The target is a bacterial cytidine deaminase.

Target sequence: MARALELARGALAAGEPPFGALVVAPDGAILAEATDEVNGRRDMTWHAEVGAVRRACAAAGPDLRGTTLYTTVEPCPMCFTAAWLARVSRVVFGCTMQEVTRATGGAQRELVVAAAWMNARSGAPLDLLGGVLGARCLELFRGR

Starting binder: QSIRDFVREVVKQMREAYAGLPGAKERIAKILKSNVKMVEEQIKANGGKDAEEYEQELEVFKNAFEEAKREAEQ

Predicted structure:
């Protein structure tokens, strides 16, 4: 999670939303890192999680079994689906979409359908852990 | 928002996600057991960095697991 935070801080400094994600192999090797590139790529689908999954698939093949996706914010339905389709075994996130929406007064548009809700109904649930360094992740959306 | 309160809210959202599903109590307990293990792995992998924050998070997950385990055994 600390590396995802560092990526998110870099995105913020670069004028992108403060989202950071990485895909890690079972041996601890980082397969891919990404930040939001929505503005830089002019592509509303270029979320950190999608970018990390795409790059990891390119590096290690489309099947990412055994890997962990670390991301600063709860993956939205698009990002969760991307990780799930790639067979990512574990997703670890910091703060929730609901908390980001509240902290930004709605300026950060989030499709608040909980990743846990989707995972529970997926038929092939992955390991999902939220709240890891979540207060630190949320700070990036506040003016402090 | 304290670290513990943050994690309690995440656990609450997870429990709500499984509410009403078949075997919900057992599934919730299994998830929380896995969550405890994953946080313990993060502490080890992080080399002690942010240890105070991770330990507060771990405490909440462990307490939630014990509660869920008790509920599943009823």
């Amino acid at each position: 999670m600390a590396r995802a935070l560092e990526l998110a801080r870099g995105a913020l400094a670069a004028g992108e939303p403060p989202f950071g994600a990485l895909v890690v192999a079972p041996d601890g090797a980082i397969l891919a890192e990404a930040t939001d590139e929505v503005n830089g790529r002019r592509d509303m689908t270029w979320h950190a999680e999608v970018g990390a999954v795409r790059r990891a698939c390119a590096a290690a093949g489309p099947d990412l079994r055994g890997t962990t996706l670390y991301t600063t914010v709860e993956p939205c339905p698009m990002c969760f689906t991307a990780a799930w389709l790639a067979r990512v075994s574990r997703v670890v996130f910091g703060c929730t979409m609901q908390e980001v929406t509240r902290a930004t007064g709605g300026a950060q548009r989030e499709l608040v359908v909980a990743a846990a809700w989707m995972n529970a109904r997926s038929g092939a649930p992955l390991d999902l852990l939220g709240g890891v360094l979540g207060a630190r992740c949320l700070e990036l959306f506040r003016g402090r | 928002q304290s670290i513990r309160d943050f994690v309690r809210e995440v656990v609450k959202q997870m429990r709500e996600a499984y509410a009403g599903l078949p075997g919900a109590k057992e599934r919730i307990a299994k998830i929380l057991k896995s969550n405890v293990k994953m946080v313990e792995e993060q502490i080890k992998a992080n080399g002690g960095k942010d240890a105070e924050e991770y330990e507060q998070e771990l405490e909440v997950f462990k307490n939630a697991f014990e509660e869920a385990k008790r509920e599943a055994e009823q």

All structures and binding outcomes described here were computed, and none was measured.

## Candidate 1: Y18F and L21I

The binder's Tyr18, in helix 1, rested on target Ala120, and Leu21, in the following loop, on target Arg121. With both swaps, predicted binding held steady against the start, which remained the running best. The new side chains kept the same partners despite small shifts elsewhere, suggesting that the tyrosine hydroxyl contributed little.

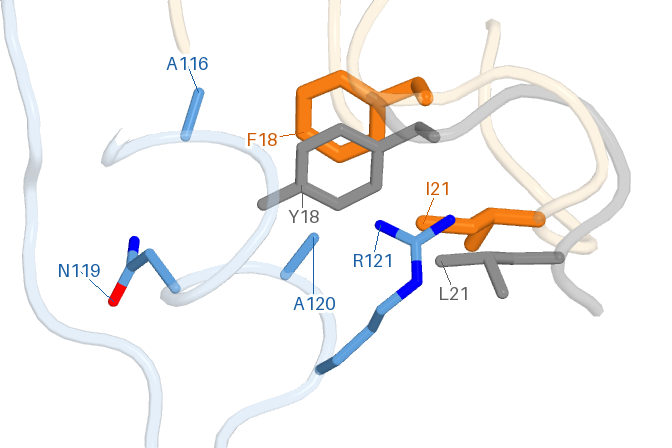
Y18F and L21I near target Ala120 and Arg121, with old side chains gray, new ones orange and target residues blue. Dashes in these pictures mark polar contacts in a single prediction; some don't hold up in repeat predictions, and the text doesn't count them.

## Candidate 2: V10I and E53K

Val10 in binder helix 1 lay against target Gly130 and Gly131, while Glu53 in helix 3 touched target Leu133 and formed a salt bridge with Arg136. On this prediction, the pair would make binding weaker, and it was dropped. No reliable pose emerged. Isoleucine may have crowded the glycines, or lysine repelled the arginine.

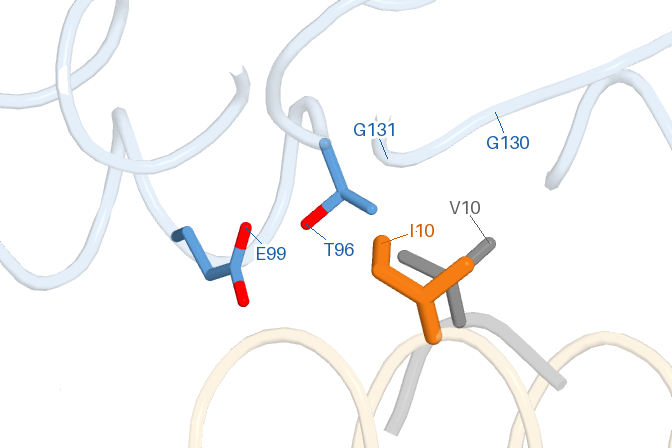
V10I beside target Gly130 and Gly131.

## Candidate 3: Q42L and F61Y

Gln42 in binder helix 2 hydrogen-bonded to target Tyr70, and Phe61 in helix 3 leaned on target Leu129. Relative to the running best, these swaps greatly raised predicted affinity, and both were carried forward.

Leu42 nestled against target Tyr70 and Val132. Tyr61 kept the Leu129 contact and added a hydrogen bond to the target's Gly130 backbone. Better nonpolar packing and a newly satisfied backbone group could each have helped, but their shares could not be separated.

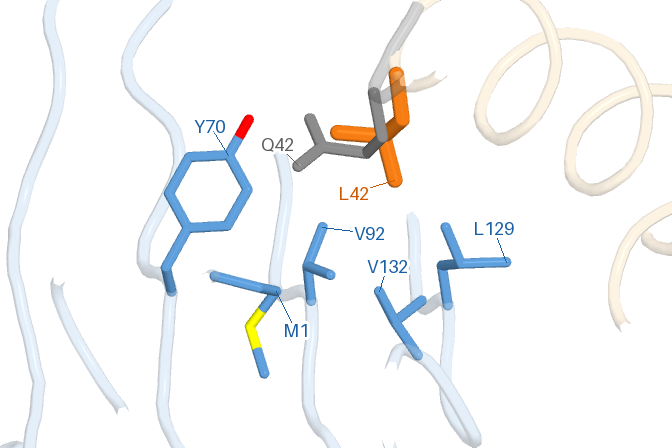
Q42L among target Tyr70, Val92, Leu129 and Val132.

## Candidate 4: V7A and A17G

In binder helix 1, Val7 touched target Gly131, while Ala17 sat against target Ala116 and Trp117, its backbone hydrogen-bonded to Arg121. Modelled binding deteriorated sharply versus the running best, so neither swap was kept. The binder could not be placed with confidence. Both swaps removed packing surface, and glycine may also have loosened the helix.

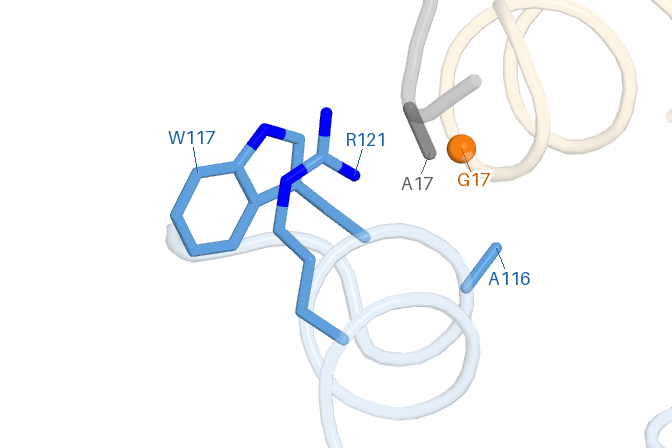
A17G facing target Ala116, Trp117 and Arg121.

## Candidate 5: D50Y

Asp50, in the loop between binder helices 2 and 3, made a salt bridge with target Arg136. The prediction was that tyrosine would make binding stronger, and this became the running best. The ring lay against target Ala2, Leu133 and Arg136. That broader contact probably outweighed an ion pair, which often gains little when exposed to water.

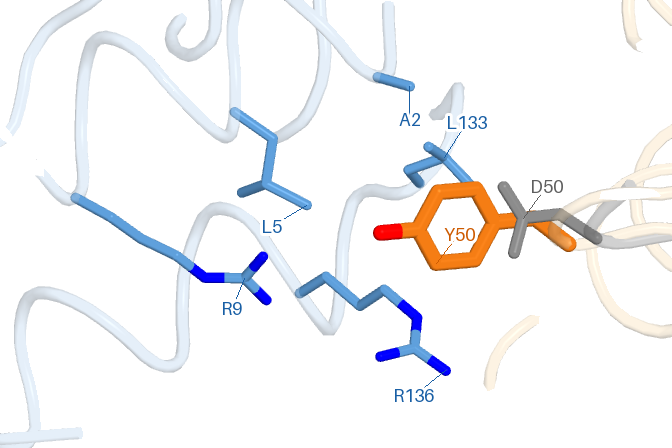
D50Y near target Ala2, Leu133 and Arg136.

## Candidate 6: M14Q and V39D

Met14 in binder helix 1 only grazed target Ala116, whereas Val39 in helix 2 pressed on target Leu129. Against the running best, the swaps lowered computed affinity steeply and were discarded. Gln14 brushed target Ala116 and Leu128, and Asp39 scarcely reached Leu129. A charge beside that leucine was a likely cost, though losing methionine could also have disturbed the binder's core.

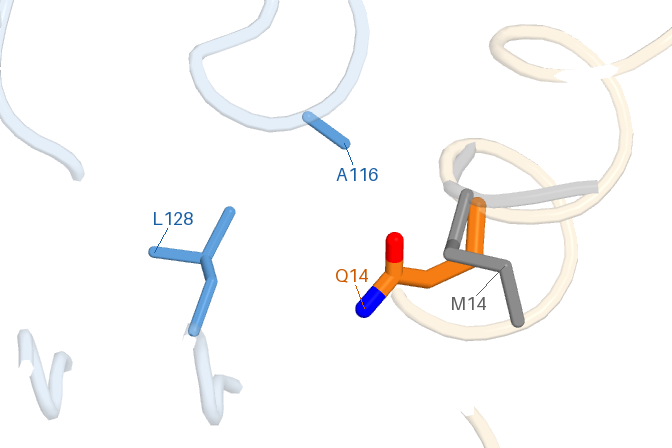
M14Q beside target Ala116 and Leu128.

## Candidate 7: F6V

Phe6 in binder helix 1 spanned target Cys95, Glu99, Gly134, Ala135 and Leu138. With valine, predicted binding stayed level, and the running best stood. Val6 reached all of those partners except Leu138, so the full ring seemed dispensable.

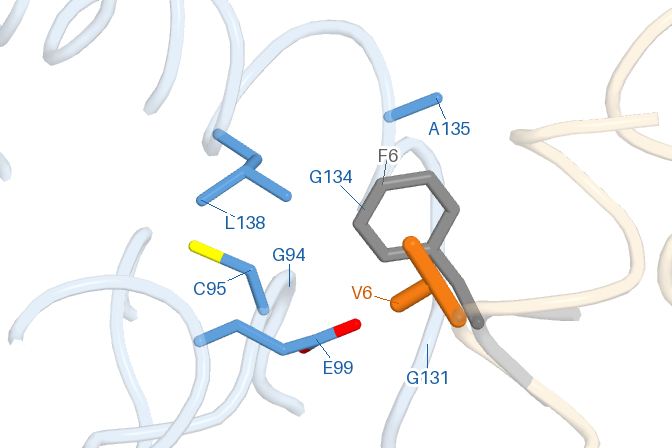
F6V among target Cys95, Glu99, Gly134, Ala135 and Leu138.

## Candidate 8: F6S and E53D

These swaps shortened binder Phe6, on that same patch, and Glu53, which met target Leu133 and Arg136. As modelled, they would make binding little different, and they were not adopted. Asp53 preserved its contacts, including the salt bridge, while Ser6 touched only target Gly134. A new salt bridge from binder Glu9 to target Arg102 may have offset the lost packing.

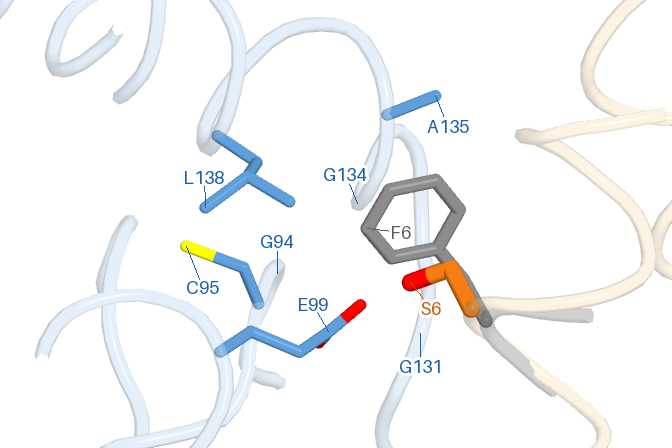
F6S near target Glu99, Gly134 and Ala135.

## Candidate 9: N35L

Asn35 in binder helix 2 hydrogen-bonded to the backbone of target Leu128 and lay against Leu129. With the running best as the baseline, leucine cut predicted affinity severely and was rejected. There was no trustworthy pose to inspect. Leucine's side chain cannot hydrogen-bond, so it may have covered a polar group on the target strand without satisfying it.

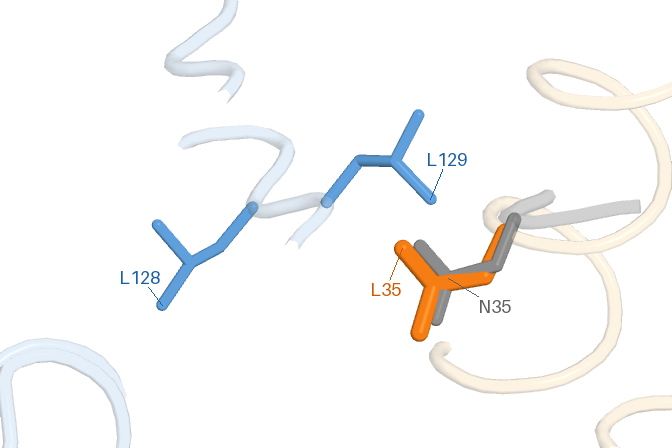
N35L laid onto the earlier design's pose, beside target Leu128 and Leu129.

## Candidate 10: I3P and N46E

Neither Ile3, early in binder helix 1, nor Asn46, late in helix 2, had a lasting target contact. Computed binding improved over the running best, and both swaps were carried forward.

Glu46 hydrogen-bonded to the backbone of target Met1 and Ala2 and rested against Ala2, while Pro3 still had no regular partner. A carboxylate suits the free backbone amides at the start of a helix, which offered a plausible explanation, although neither swap was tested alone.

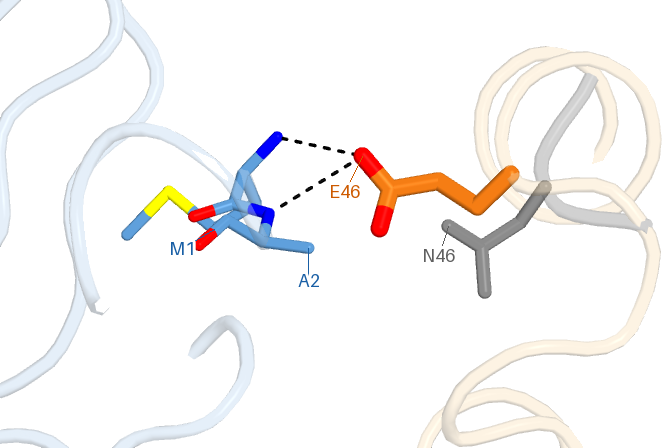
N46E beside target Met1 and Ala2.

## Candidate 11: V7T and Y54V

Binder Val7 met target Gly131, and Tyr54 in helix 3 covered target Val132 and Leu133. Together the swaps were expected to weaken binding, and they were set aside. Thr7 gained a hydrogen bond to the Gly131 backbone, but Val54 reached only Leu133, and binder Phe6 lost target Cys95. The new bond apparently did not repay the lost packing.

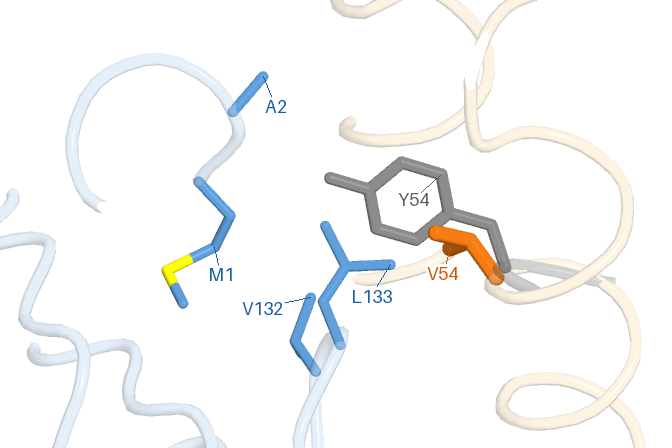
Y54V next to target Val132 and Leu133.

## Candidate 12: E41Q

Glu41 in binder helix 2 formed a salt bridge with target Arg90. Glutamine kept predicted affinity near baseline, leaving the running best unchanged. Gln41 made no persistent target contact, which suggested that the ion pair had been worth little.

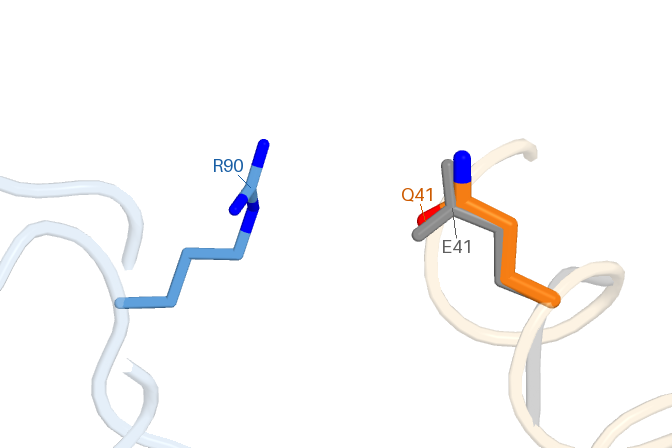
E41Q opposite target Arg90.

## Candidate 13: V10S and A45L

In the running best, binder Val10 sat on target Phe93 and Gly130, while Ala45 in helix 2 had no consistent partner. Modelled binding deteriorated greatly, and the pair was dropped.

Ser10 merely skimmed target Ala116, Leu45 found no stable contact, and binder Phe6 lost target Gly134, Ala135 and Leu138. Helix 1 may have slipped without its nonpolar anchor, though an effect of A45L could not be excluded.

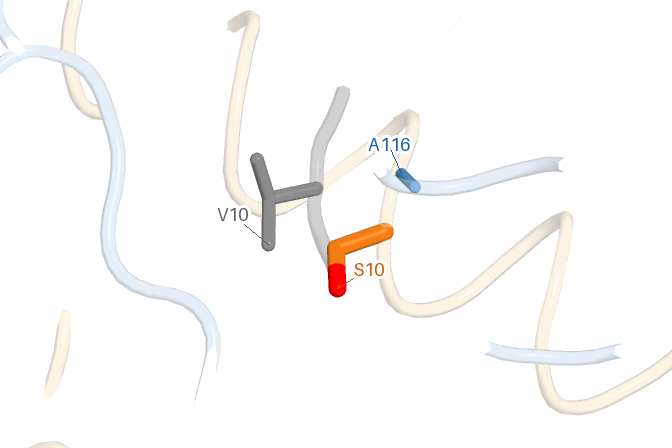
V10S near target Ala116, with the old binder laid onto the new pose.

## Candidate 14: F6S and E53D

This pair returned on the newer running best, where binder Phe6 still covered the patch around target Gly134 and Glu53 still paired with target Arg136. On this prediction, binding would be essentially no different, and the swaps were not kept. Asp53 held the salt bridge, and Ser6 touched Gly134 and hydrogen-bonded to the target's Ala135 backbone. Binder Glu9 again reached target Arg102, perhaps compensating for the ring.

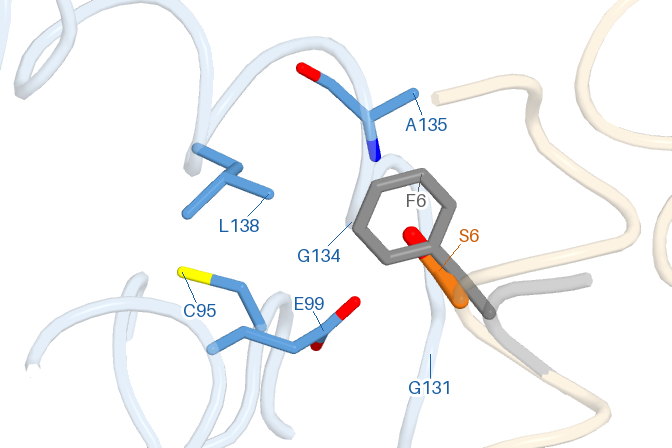
F6S beside target Gly134, Ala135 and Leu138.

## Candidate 15: N35Y

Tyrosine replaced binder Asn35, the residue bonded to the target's Leu128 backbone and resting on Leu129. Compared with the running best, it lowered computed affinity drastically and was discarded.

Tyr35 nevertheless made a hydrogen bond to that backbone and touched both leucines, so the contacts did not explain the loss. Taken with N35L, this suggested that the site needed a compact side chain as well as a polar one.

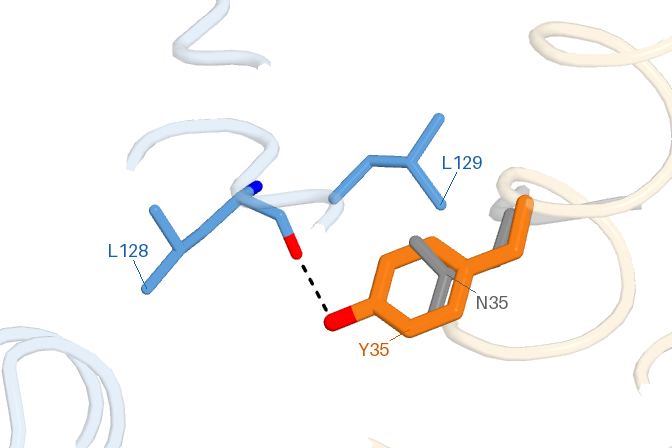
N35Y against target Leu128 and Leu129.

## Candidate 16: F6Y

This swap added a hydroxyl to binder Phe6, which contacted target Cys95, Glu99, Gly134, Ala135 and Leu138. Predicted binding held steady, and the running best was retained. Tyr6 kept every partner but Cys95, consistent with a permissive site.

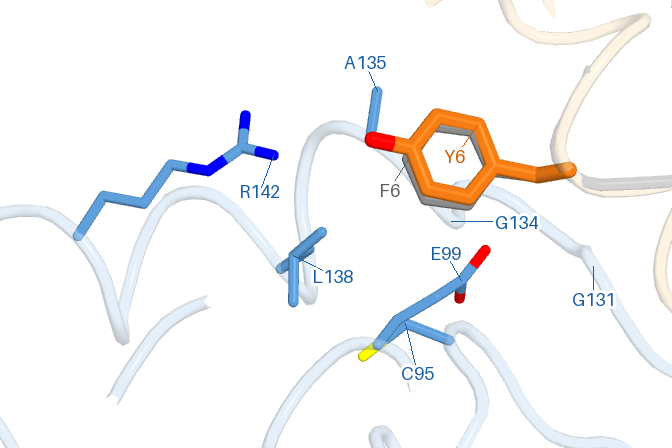
F6Y among target Cys95, Glu99, Ala135 and Leu138.

## What the target wants from a binder

The best design overall was candidate 10, carrying I3P, Q42L, N46E, D50Y and F61Y. It was predicted to bind far better than the start, with a confidently modelled interface.

Final binder: QSPRDFVREVVKQMREAYAGLPGAKERIAKILKSNVKMVEELIKAEGGKYAEEYEQELEVYKNAFEEAKREAEQ

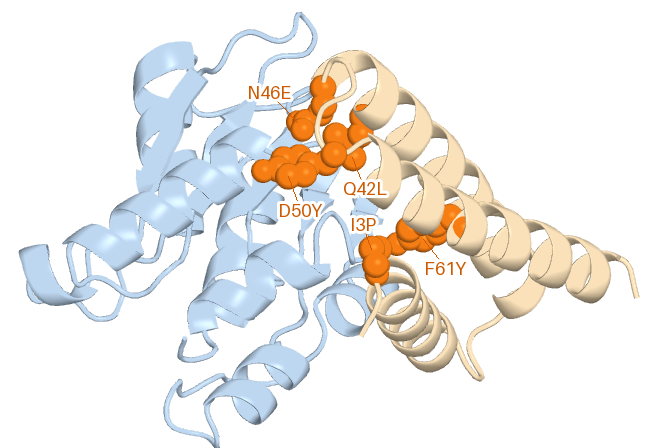
The final complex, with the target pale blue, the binder pale orange and side chains that differ from the start as orange spheres.

The predictions favored nonpolar cover over the target's Leu129 to Leu133 stretch and neighboring Tyr70 and Phe93. The binder supplied it with aliphatic Val7, Val10, Val39 and Leu42 and aromatic Tyr50, Tyr54 and Tyr61, while Ala17 fitted against target Ala116 and Trp117. They also favored hydrogen bonds to the target's backbone, from a compact Asn35, the Tyr61 hydroxyl and the Glu46 carboxylate. The evidence was cleanest for Asn35 and Tyr50, whose positions were varied alone.

Binder position 6 tolerated several kinds of side chain, position 41 did not need its charge, and position 53 accepted either acid. The predictions argued against leucine or tyrosine at 35. Less certainly, because the swaps were paired, they disfavored aspartate at 39, lysine at 53, glycine at 17, a smaller residue at 54, and either serine or isoleucine at 10.